# Mutating an antibody Fv against an ArsR family regulator

The target was a bacterial transcriptional regulator of the ArsR family.

Target sequence: MSIEEMELGADQAVSLLKAMANRHRLIILCCLQGGELSVGELNQKIGLSQSALSQHLALLRRDQLVKTRKEAQTVYYSLRSAEVEAIIATLHNLYCAS

Starting Fv, numbered sequentially along each chain: VH: DVKLVESGGGLVKPGGSLKLSCAASGFTFSDYYMSWVRQTPEKRLEWVAIIRFDSGATYYSDSVKGRFTISRDNAKNTLYLQMSSLKSEDTAMYYCTRVDKKGVYYYGLHYWGQGTSVTVSS VL: DIQMTQSPASLSASVGETVTITCRASGNINYRLAWYQQKQGKSPQLLVYNADDLADGVPSRFSGSGSGTQYSLKINSLQPEDFGSYYCQHANLFPWTFGGGTKLEIK

Co-folded model of the target and the binder:
Amino acid sequence: MSIEEMELGADQAVSLLKAMANRHRLIILCCLQGGELSVGELNQKIGLSQSALSQHLALLRRDQLVKTRKEAQTVYYSLRSAEVEAIIATLHNLYCAS
Amino acid sequence: DVKLVESGGGLVKPGGSLKLSCAASGFTFSDYYMSWVRQTPEKRLEWVAIIRFDSGATYYSDSVKGRFTISRDNAKNTLYLQMSSLKSEDTAMYYCTRVDKKGVYYYGLHYWGQGTSVTVSS
Amino acid sequence: DIQMTQSPASLSASVGETVTITCRASGNINYRLAWYQQKQGKSPQLLVYNADDLADGVPSRFSGSGSGTQYSLKINSLQPEDFGSYYCQHANLFPWTFGGGTKLEIK
Repeated sequence: MSIEEMELGADQAVSLLKAMANRHRLIILCCLQGGELSVGELNQKIGLSQSALSQHLALLRRDQLVKTRKEAQTVYYSLRSAEVEAIIATLHNLYCAS
Repeated sequence: DVKLVESGGGLVKPGGSLKLSCAASGFTFSDYYMSWVRQTPEKRLEWVAIIRFDSGATYYSDSVKGRFTISRDNAKNTLYLQMSSLKSEDTAMYYCTRVDKKGVYYYGLHYWGQGTSVTVSS
Repeated sequence: DIQMTQSPASLSASVGETVTITCRASGNINYRLAWYQQKQGKSPQLLVYNADDLADGVPSRFSGSGSGTQYSLKINSLQPEDFGSYYCQHANLFPWTFGGGTKLEIK
């Protein structure tokens, strides 16, 4: 792999890491490791106000780190990509598994 | 409106050289990765090369590596493809494309020029 | 490099029918799949990105789906303007390779 090829991959990786670099957004992403959760389920697990949680979810959705599925009046969130899943699993193992 | 206009195509003999240009307008050119994609006479689409917004990185398909050079002039809003050691397999319509991003992910090629034709034949 | 295998290579259908075009990737592309439409004499146009997101202005009769290595483009209730060629492309790690294309013809 050439230096030029590494630079292209680095641009994408840096953008992803910057989007994840927030304590609340990391915790939200961790909660989603096991599958989709509704906003209500996330709110029960996370000690944020409903408005603060909604703001972080909007940022995660805008940055394509999560996706949504609507069922009747309920919106479910899930992780969007294998990169996000892999990073969160690694961080979970390092900081939460012991 | 985003507009990409290719030029510089033509008929050339094997082993020859040709330089393609793409004039860009309607967006901040220096914010975007740019690429070349070609379509063969058999209608297959093949990416050719990509260049970082500041020219700091380039990447080529194996089929053109060492023979083609992608470059850009951000002051002139122009993308280039210098082709040398041309082969009959390089015969194609060459498209200038902008590499587009949504959120943190590059997702595809939303804007394409109309193409410039290159024919390599003896 | 990831190879994209697109099928069928050609397809005949009538206005009002529903058709499905598929792409298989030789490795996981993590939803990073785009679909393009190309009408004769024109450059390709983006239809779908990220496997299931419609590009702006694309009619809702188009839909994309899939995960991992298997992806599909579905066109419900074909219209006369839908005939042409369709290409998939992965947008994961470079190089961003294309499927071989599907020519959709009027029956």

Every structure and binding effect here came from computer prediction, not from laboratory measurement.

## Step 1: VH glycine 103 to alanine, VL asparagine 50 to phenylalanine

In this double mutant, predicted target binding was diminished, so the starting design remained the template, our best design so far. VH Gly103, in CDR-H3, had grazed target Arg62, Asp63 and Gln64. VL Asn50, in CDR-L2, had hydrogen-bonded to target Gln64 and made a backbone hydrogen bond with Arg80. A phenyl ring cannot replace an amide's hydrogen bonds, but the mutant could not be placed reliably, leaving the cause uncertain.

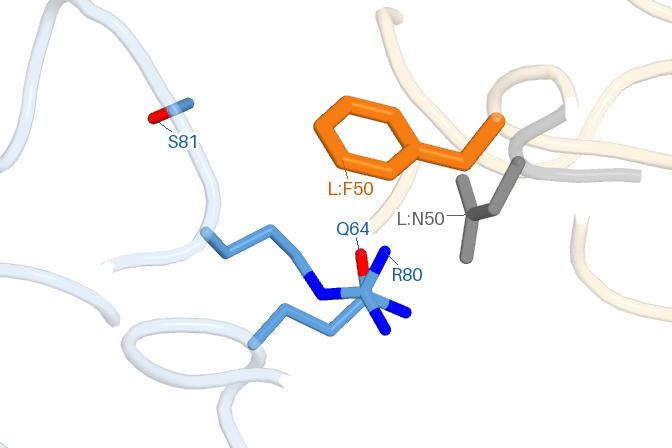
VL asparagine 50 (gray) to phenylalanine (orange), with target Gln64, Arg80 and Ser81 in blue. Here and below, any dashes link polar atoms that lie close in one sampled model; only those that persist from model to model count as bonds in the text.

## Step 2: VH tyrosine 59 to phenylalanine, VH glycine 103 to serine

When you put these mutations into the template, predicted affinity fell, and no dependable binding geometry emerged. VH Tyr59, in CDR-H2, had rested against target Glu5 and Leu8. Phenylalanine kept its ring but lacked the hydroxyl, while VH Ser103 added a side chain where glycine had left the loop flexible. Either could have mattered, and neither was kept.

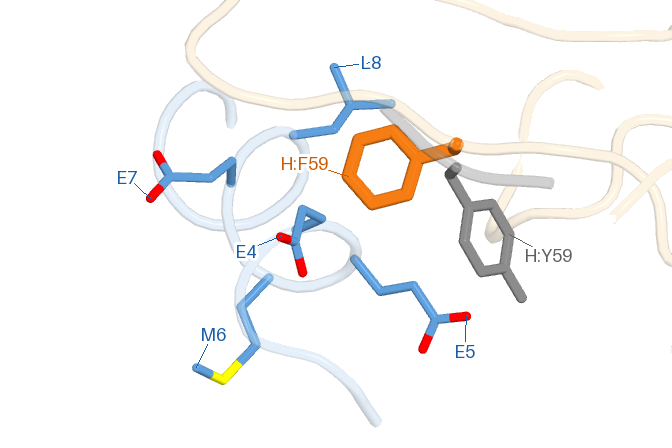
VH tyrosine 59 to phenylalanine, beside target Glu4 through Leu8.

## Step 3: VH tyrosine 105 to alanine, VH tyrosine 106 to histidine

When introduced together, these CDR-H3 mutations impaired predicted binding and were dropped. VH Tyr105 had lain against target Gln64 and Ser81, hydrogen-bonding to the serine, and VH Tyr106 had leaned on target Gln12. Shrinking both side chains probably removed useful contact surface, though the new complex was too uncertain to show it.

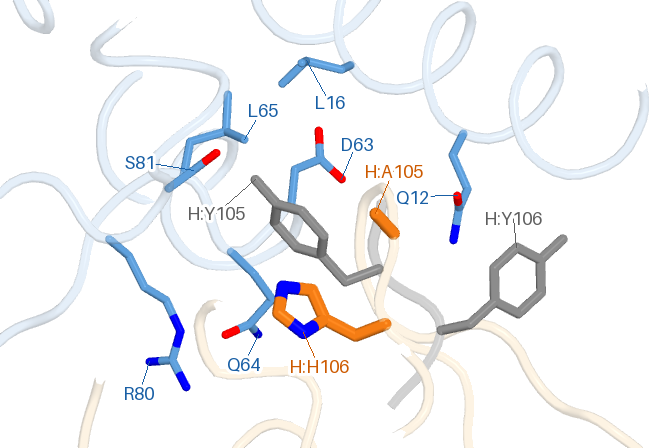
VH tyrosine 105 to alanine and tyrosine 106 to histidine, near target Gln12, Gln64 and Ser81.

## Step 4: VH lysine 102 to arginine, VH glycine 103 to tyrosine

This pair rendered the binder less potent in the prediction, and the template stood. VH Lys102 had packed against target Gln64, and arginine preserved its charge. Tyrosine was the more drastic change, and perhaps crowded the loop beside target Arg62 and Asp63. Without a trustworthy structure, that remained a guess.

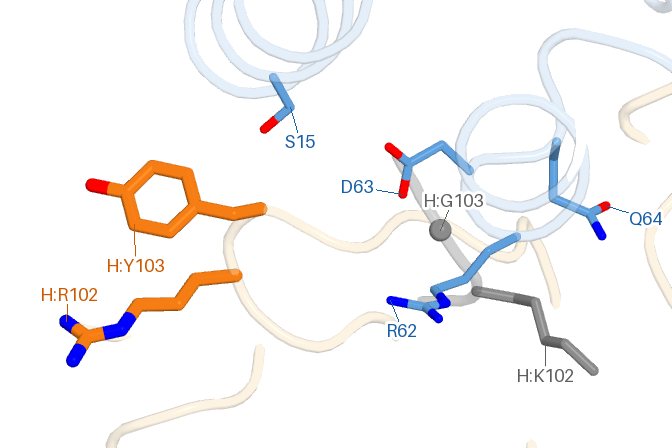
VH lysine 102 to arginine and glycine 103 to tyrosine, overlaid on the template's pose near target Arg62, Asp63 and Gln64.

## Step 5: VH tyrosine 33 to alanine, VL asparagine 92 to aspartate

In this variant, the binder's computed hold was weaker and its position unresolved, so both mutations were discarded. VH Tyr33, in CDR-H1, had done two jobs, covering target Leu8 and hydrogen-bonding to Asp11, and a methyl group is a poor substitute for either. VL Asn92, in CDR-L3, had only brushed target Glu83, but an aspartate there may have added repulsion.

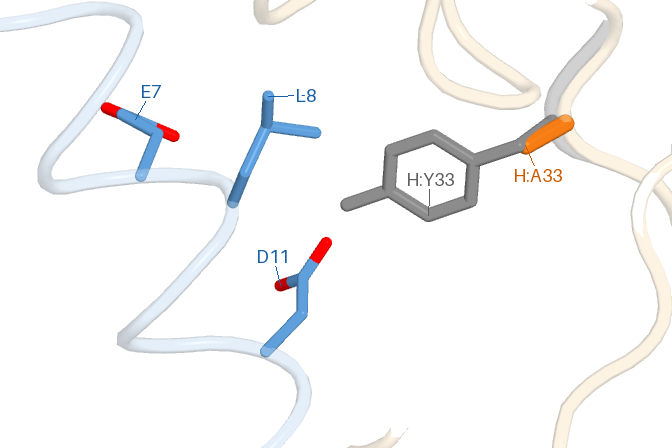
VH tyrosine 33 to alanine, overlaid on the template's pose with target Glu7, Leu8 and Asp11.

## Step 6: VH tyrosine 105 to threonine, VL aspartate 52 to leucine

This mutant showed diminished predicted binding and was set aside. VL Asp52, in CDR-L2, had formed a salt bridge with target Arg80, which leucine cannot do. Threonine offered a hydroxyl, but probably lacked the reach that VH Tyr105 had toward target Ser81. The new contacts could not be established.

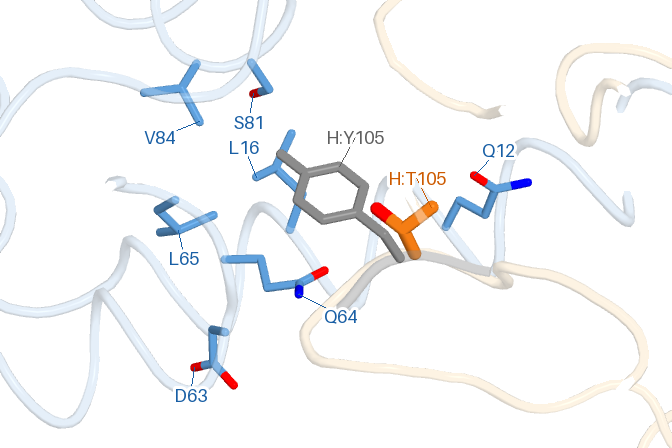
VH tyrosine 105 to threonine, among target Gln64, Leu65 and Ser81.

## Step 7: VH threonine 58 to alanine, VL asparagine 30 to aspartate

When you put this pair into the binder, predicted affinity held about level, and the template stayed as it was. VH residue 58 skimmed target Glu4 either way. In CDR-L1, VL Asp30 still packed against target Ala82 and gained a hydrogen bond to its backbone, but the hydrogen bond to target Glu83 gave way to two neighboring negative charges. Gain and penalty may have cancelled.

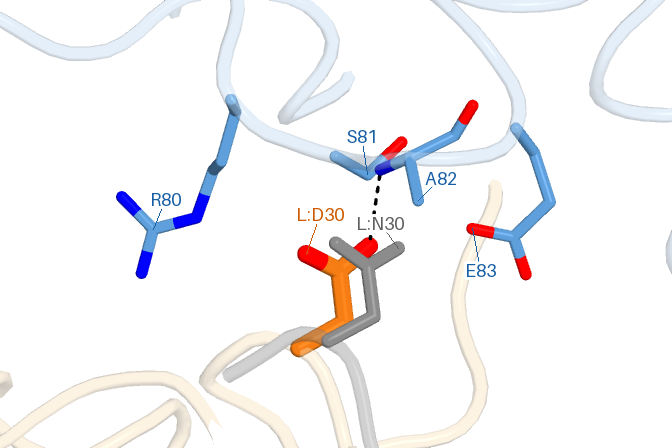
VL asparagine 30 to aspartate, beside target Ala82 and Glu83.

## Step 8: VH glycine 56 to glutamine, VL tyrosine 31 to tryptophan

Once introduced, these mutations improved predicted binding, and both entered the template. VL Tyr31, in CDR-L1, had scarcely reached target Lys67 and Arg80, whereas tryptophan settled against Arg80. A broad indole ring is a good partner for arginine. Nearby, VL Asp52 and Asp53 both gained salt bridges to target Lys67, although VL Asp53 gave up its bridge to target Arg80.

VH Gln56, like the glycine, made only glancing contact with target Glu7. That suggested the tryptophan as the likelier contributor, though it was not tested alone.

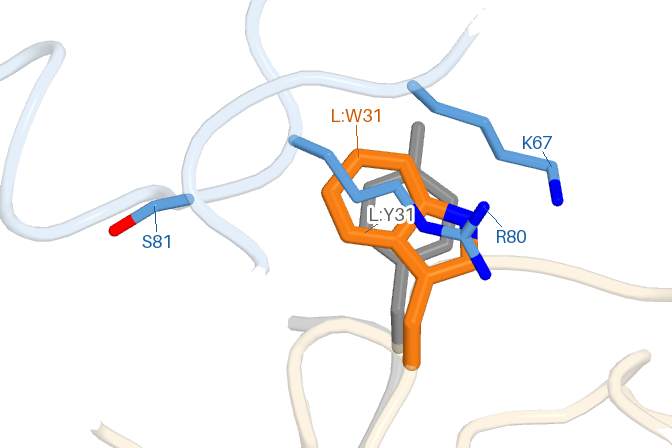
VL tyrosine 31 to tryptophan, with target Lys67, Arg80 and Ser81.

## Step 9: VH tyrosine 59 to arginine, VH tyrosine 105 to leucine

These mutations were predicted to render the binder less potent than the new template, and were not kept. VH Arg59 stayed against target Glu5 and Leu8, turning a hydrogen bond with Glu5 into a salt bridge. VH Leu105 shifted to target Gln12, Leu16 and Glu83, abandoning the tyrosine's packing against Gln64 and Leu65 and its hydrogen bonds to Ser81 and Glu83.

Elsewhere, VH Arg52 and Lys65 gained salt bridges while VL Asp53 lost its own. The added charge pairs apparently could not repay what was lost.

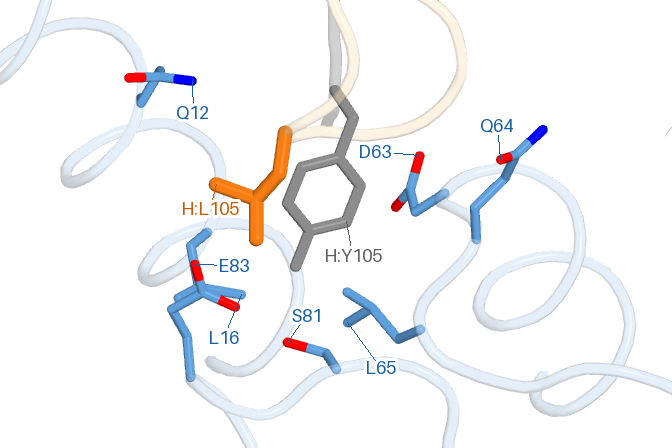
VH tyrosine 105 to leucine, among target Gln12, Leu16, Gln64, Ser81 and Glu83.

## Step 10: VH glycine 103 to arginine, VL phenylalanine 94 to serine

In this variant, the predicted hold on the target was far weaker, and the template stood. VL Phe94, in CDR-L3, had covered target Leu8, a hydrophobic job unsuited to small, polar serine. VH Arg103 may also have brought bulk and positive charge too near target Arg62. No reliable complex was available to check either idea.

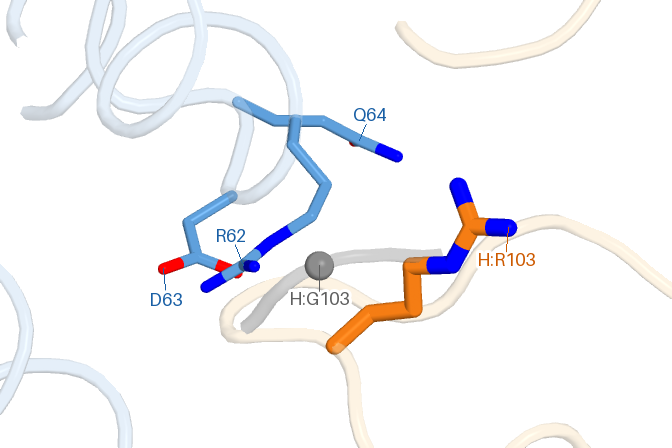
VH glycine 103 to arginine, near target Arg62, Asp63 and Gln64.

## Step 11: VH phenylalanine 53 to tryptophan, VH tyrosine 106 to tryptophan

In this mutant, predicted target binding was greatly enhanced, and it became the template. VH Tyr106 had by now been only grazing target Gln12; tryptophan packed against it and formed a hydrogen bond, as an indole's flat face and NH allow. In CDR-H2, VH Phe53 had brushed target Asp11, and its replacement made no consistent contact.

Elsewhere, VH Arg52 bridged to target Glu7, framework VH Lys65 bridged to target Glu5, and VH Thr58 bonded backbone to backbone with target Glu4. VL Arg32 lost its salt bridge to target Glu83. The benefit may have come from this wider reseating, to which either tryptophan could have contributed.

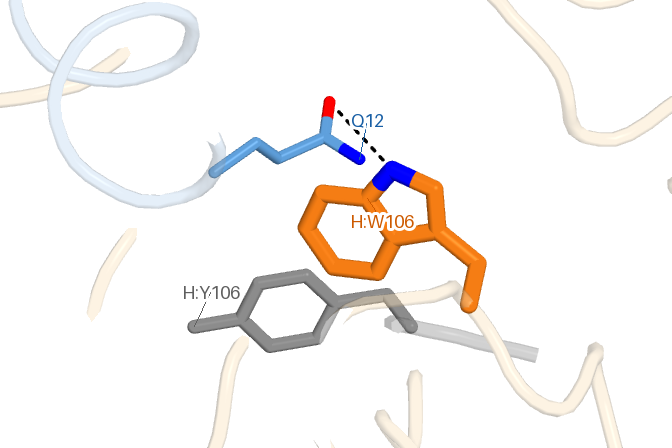
VH tyrosine 106 to tryptophan, beside target Gln12.

## Step 12: VH tyrosine 59 to valine, VL phenylalanine 94 to leucine

When you put these smaller side chains into the binder, expected affinity fell sharply, and neither was retained. Both still touched target Leu8, and VH Val59 still reached target Glu5. VH Thr58 lost its backbone bond to target Glu4, while VL Asn50 gained one with target Arg80. The similar contacts hardly explained so large a drop; perhaps aromatic rings enclosed that target leucine more completely.

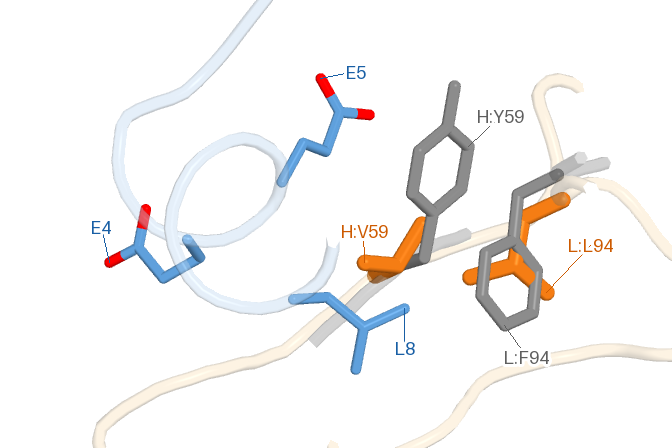
VH tyrosine 59 to valine and VL phenylalanine 94 to leucine, with target Glu4, Glu5 and Leu8.

## Step 13: VH threonine 58 to histidine, VL tyrosine 49 to histidine

Introduced into the template, the two histidines improved computed binding, and both were carried forward. VH His58, in CDR-H2, preserved the backbone hydrogen bond with target Glu4 and added packing against that residue, plausibly because its ring offered more surface than threonine. Framework VL residue 49 stayed at the fringe of target Gln64, so its share of the gain was unclear.

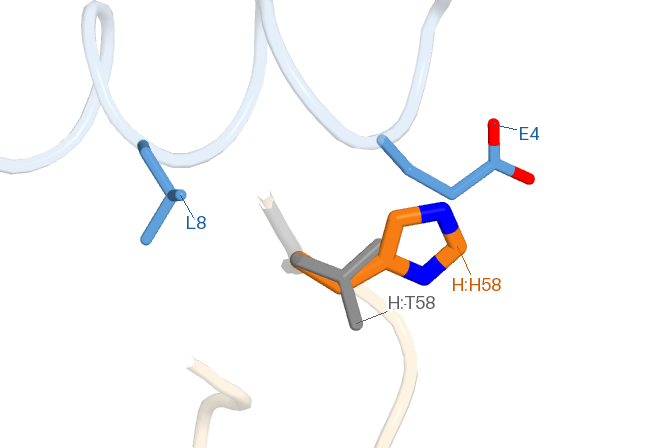
VH threonine 58 to histidine, with target Glu4 and Leu8.

## Step 14: VH alanine 57 to leucine, VL aspartate 52 to asparagine

This pair rendered the modelled binder far less potent and was rejected. VH Ala57, in CDR-H2, had nestled against target Glu7 and Leu8, where leucine may not have fitted. Asparagine removed the charge through which VL Asp52 had paired with target Lys67 and Arg80. Both explanations were tentative, since the variant found no convincing placement.

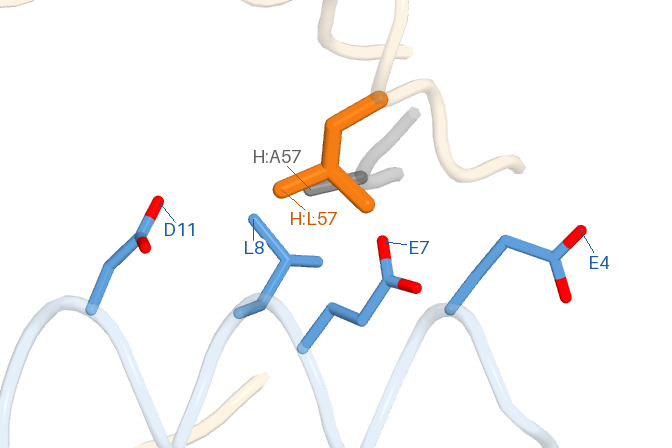
VH alanine 57 to leucine, near target Glu7, Leu8 and Asp11.

## Step 15: VL asparagine 30 to aspartate, VL tryptophan 31 to tyrosine

In this variant, the binder's predicted hold was much weaker, leaving the template unchanged. VL Asp30 again traded a hydrogen bond to target Glu83 for a close approach of like charges. VL Tyr31 still lay against target Arg80 and hydrogen-bonded to Lys67, but VL Asp52 and Asp53 both lost their salt bridges to that lysine. Because the aspartate had been tolerated in step 7, losing tryptophan seemed the likelier cause, although the template and partner mutation differed.

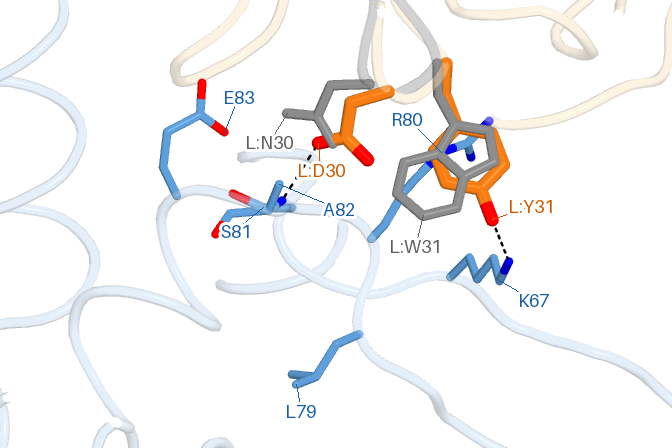
VL asparagine 30 to aspartate and tryptophan 31 to tyrosine, with target Lys67, Arg80 and Glu83.

## Step 16: VH alanine 57 to lysine, VH tyrosine 59 to methionine

This mutant's predicted binding was greatly diminished, and it was dropped. VH Lys57 lay against target Leu8 and Asp11 instead of Glu7 and Leu8, forming no salt bridge despite the acidic surroundings. VH Met59 kept the tyrosine's partners. Meanwhile, VH Tyr33 lost its hydrogen bond to target Asp11, and VH Arg52 lost its bridge to target Glu7 and its packing against Asp11. The long lysine may have disturbed an already satisfied network.

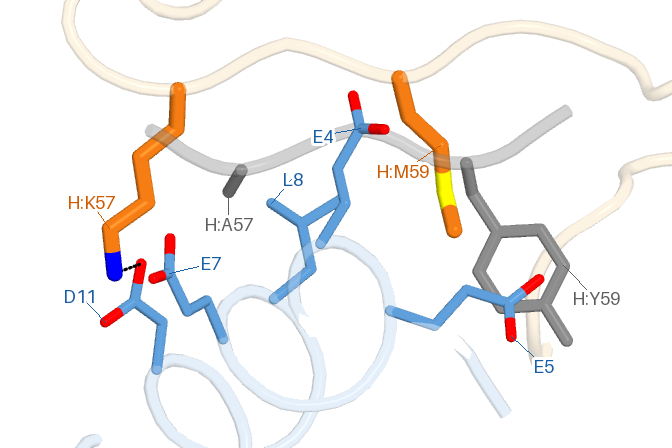
VH alanine 57 to lysine and tyrosine 59 to methionine, along target Glu5, Glu7, Leu8 and Asp11.

## Step 17: VH alanine 57 to tyrosine, VL aspartate 52 to glutamate

When you put these larger residues in, computed affinity fell steeply, and the template stood. VL Glu52 preserved the salt bridges to target Lys67 and Arg80, and VH Tyr57 still met target Glu7 and Leu8. However, VH His58 lost its grip on target Glu4, and VH Arg52 no longer packed against target Asp11. Bulk at VH position 57 plausibly pushed CDR-H2 out of place, outweighing hydrogen bonds gained elsewhere.

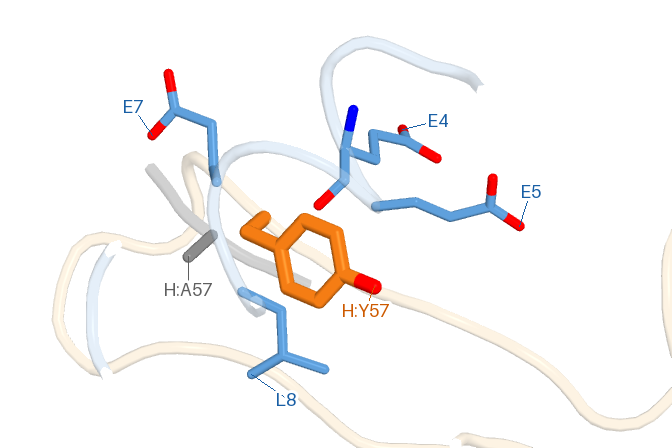
VH alanine 57 to tyrosine, beside target Glu4, Glu7 and Leu8.

## Step 18: VH tryptophan 106 to histidine, VL phenylalanine 94 to tryptophan

When introduced, these mutations severely impaired predicted binding, and neither was kept. VH Trp106 had only light contact with target Gln12 and Gln64 in this template, and histidine merely brushed Gln12. VL Trp94 still covered target Leu8. VH Tyr105 lost its packing against target Glu83, while VH Lys101 and VL Asn50 gained hydrogen bonds. These modest shifts did not account for the size of the loss.

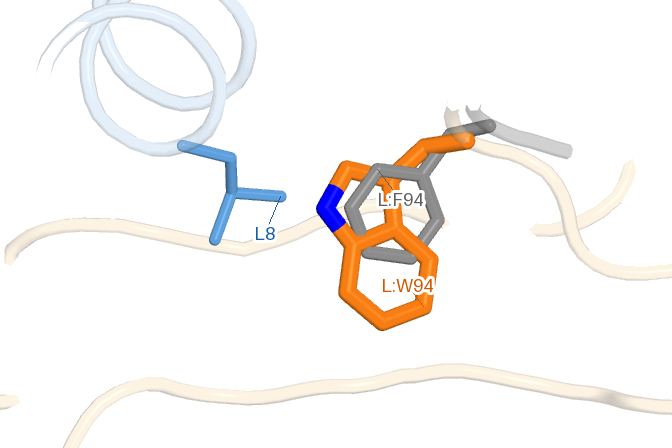
VL phenylalanine 94 to tryptophan, beside target Leu8.

## The final design and what the target wanted

The best design came from step 13, with predicted binding far better than at the start. It carried VH Trp53, Gln56, His58 and Trp106, plus VL Trp31 and His49, and its interface was modelled with confidence.

Final sequence: VH: DVKLVESGGGLVKPGGSLKLSCAASGFTFSDYYMSWVRQTPEKRLEWVAIIRWDSQAHYYSDSVKGRFTISRDNAKNTLYLQMSSLKSEDTAMYYCTRVDKKGVYWYGLHYWGQGTSVTVSS VL: DIQMTQSPASLSASVGETVTITCRASGNINWRLAWYQQKQGKSPQLLVHNADDLADGVPSRFSGSGSGTQYSLKINSLQPEDFGSYYCQHANLFPWTFGGGTKLEIK

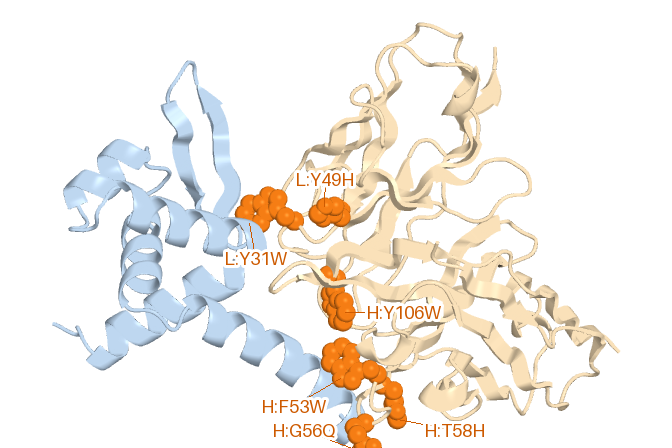
The whole final complex, with the target pale blue, the binder pale orange and side chains that differ from the start as orange spheres.

So what should you take away? Along the target's acidic first helix, the predictions favored aromatic rings around its Leu8, supplied by VH Tyr33, VH Tyr59 and VL Phe94. They favored positive charges at VH Arg52 and Lys65, facing target Glu5, Glu7 and Asp11, along with a small VH Ala57 and with VH His58 against target Glu4.

In CDR-H3, they favored glycine at VH 103, hydrophobic VH Val104 against target Leu16 and Leu65, VH Tyr105 hydrogen-bonding to target Ser81 and Glu83, and tryptophan at VH 106. Around target Lys67 and Arg80, they favored VL Trp31 with acidic VL Asp52 and Asp53. Neutral amides at VL Asn30 and Asn50 served target Glu83 and Gln64.

Mutations came in pairs, so each individual preference was an inference. With that caution, the predictions argued against enlarging VH 57 or 103, replacing the rings around target Leu8, shrinking VH 105, VH 106 or VL 31, and neutralizing VL 52.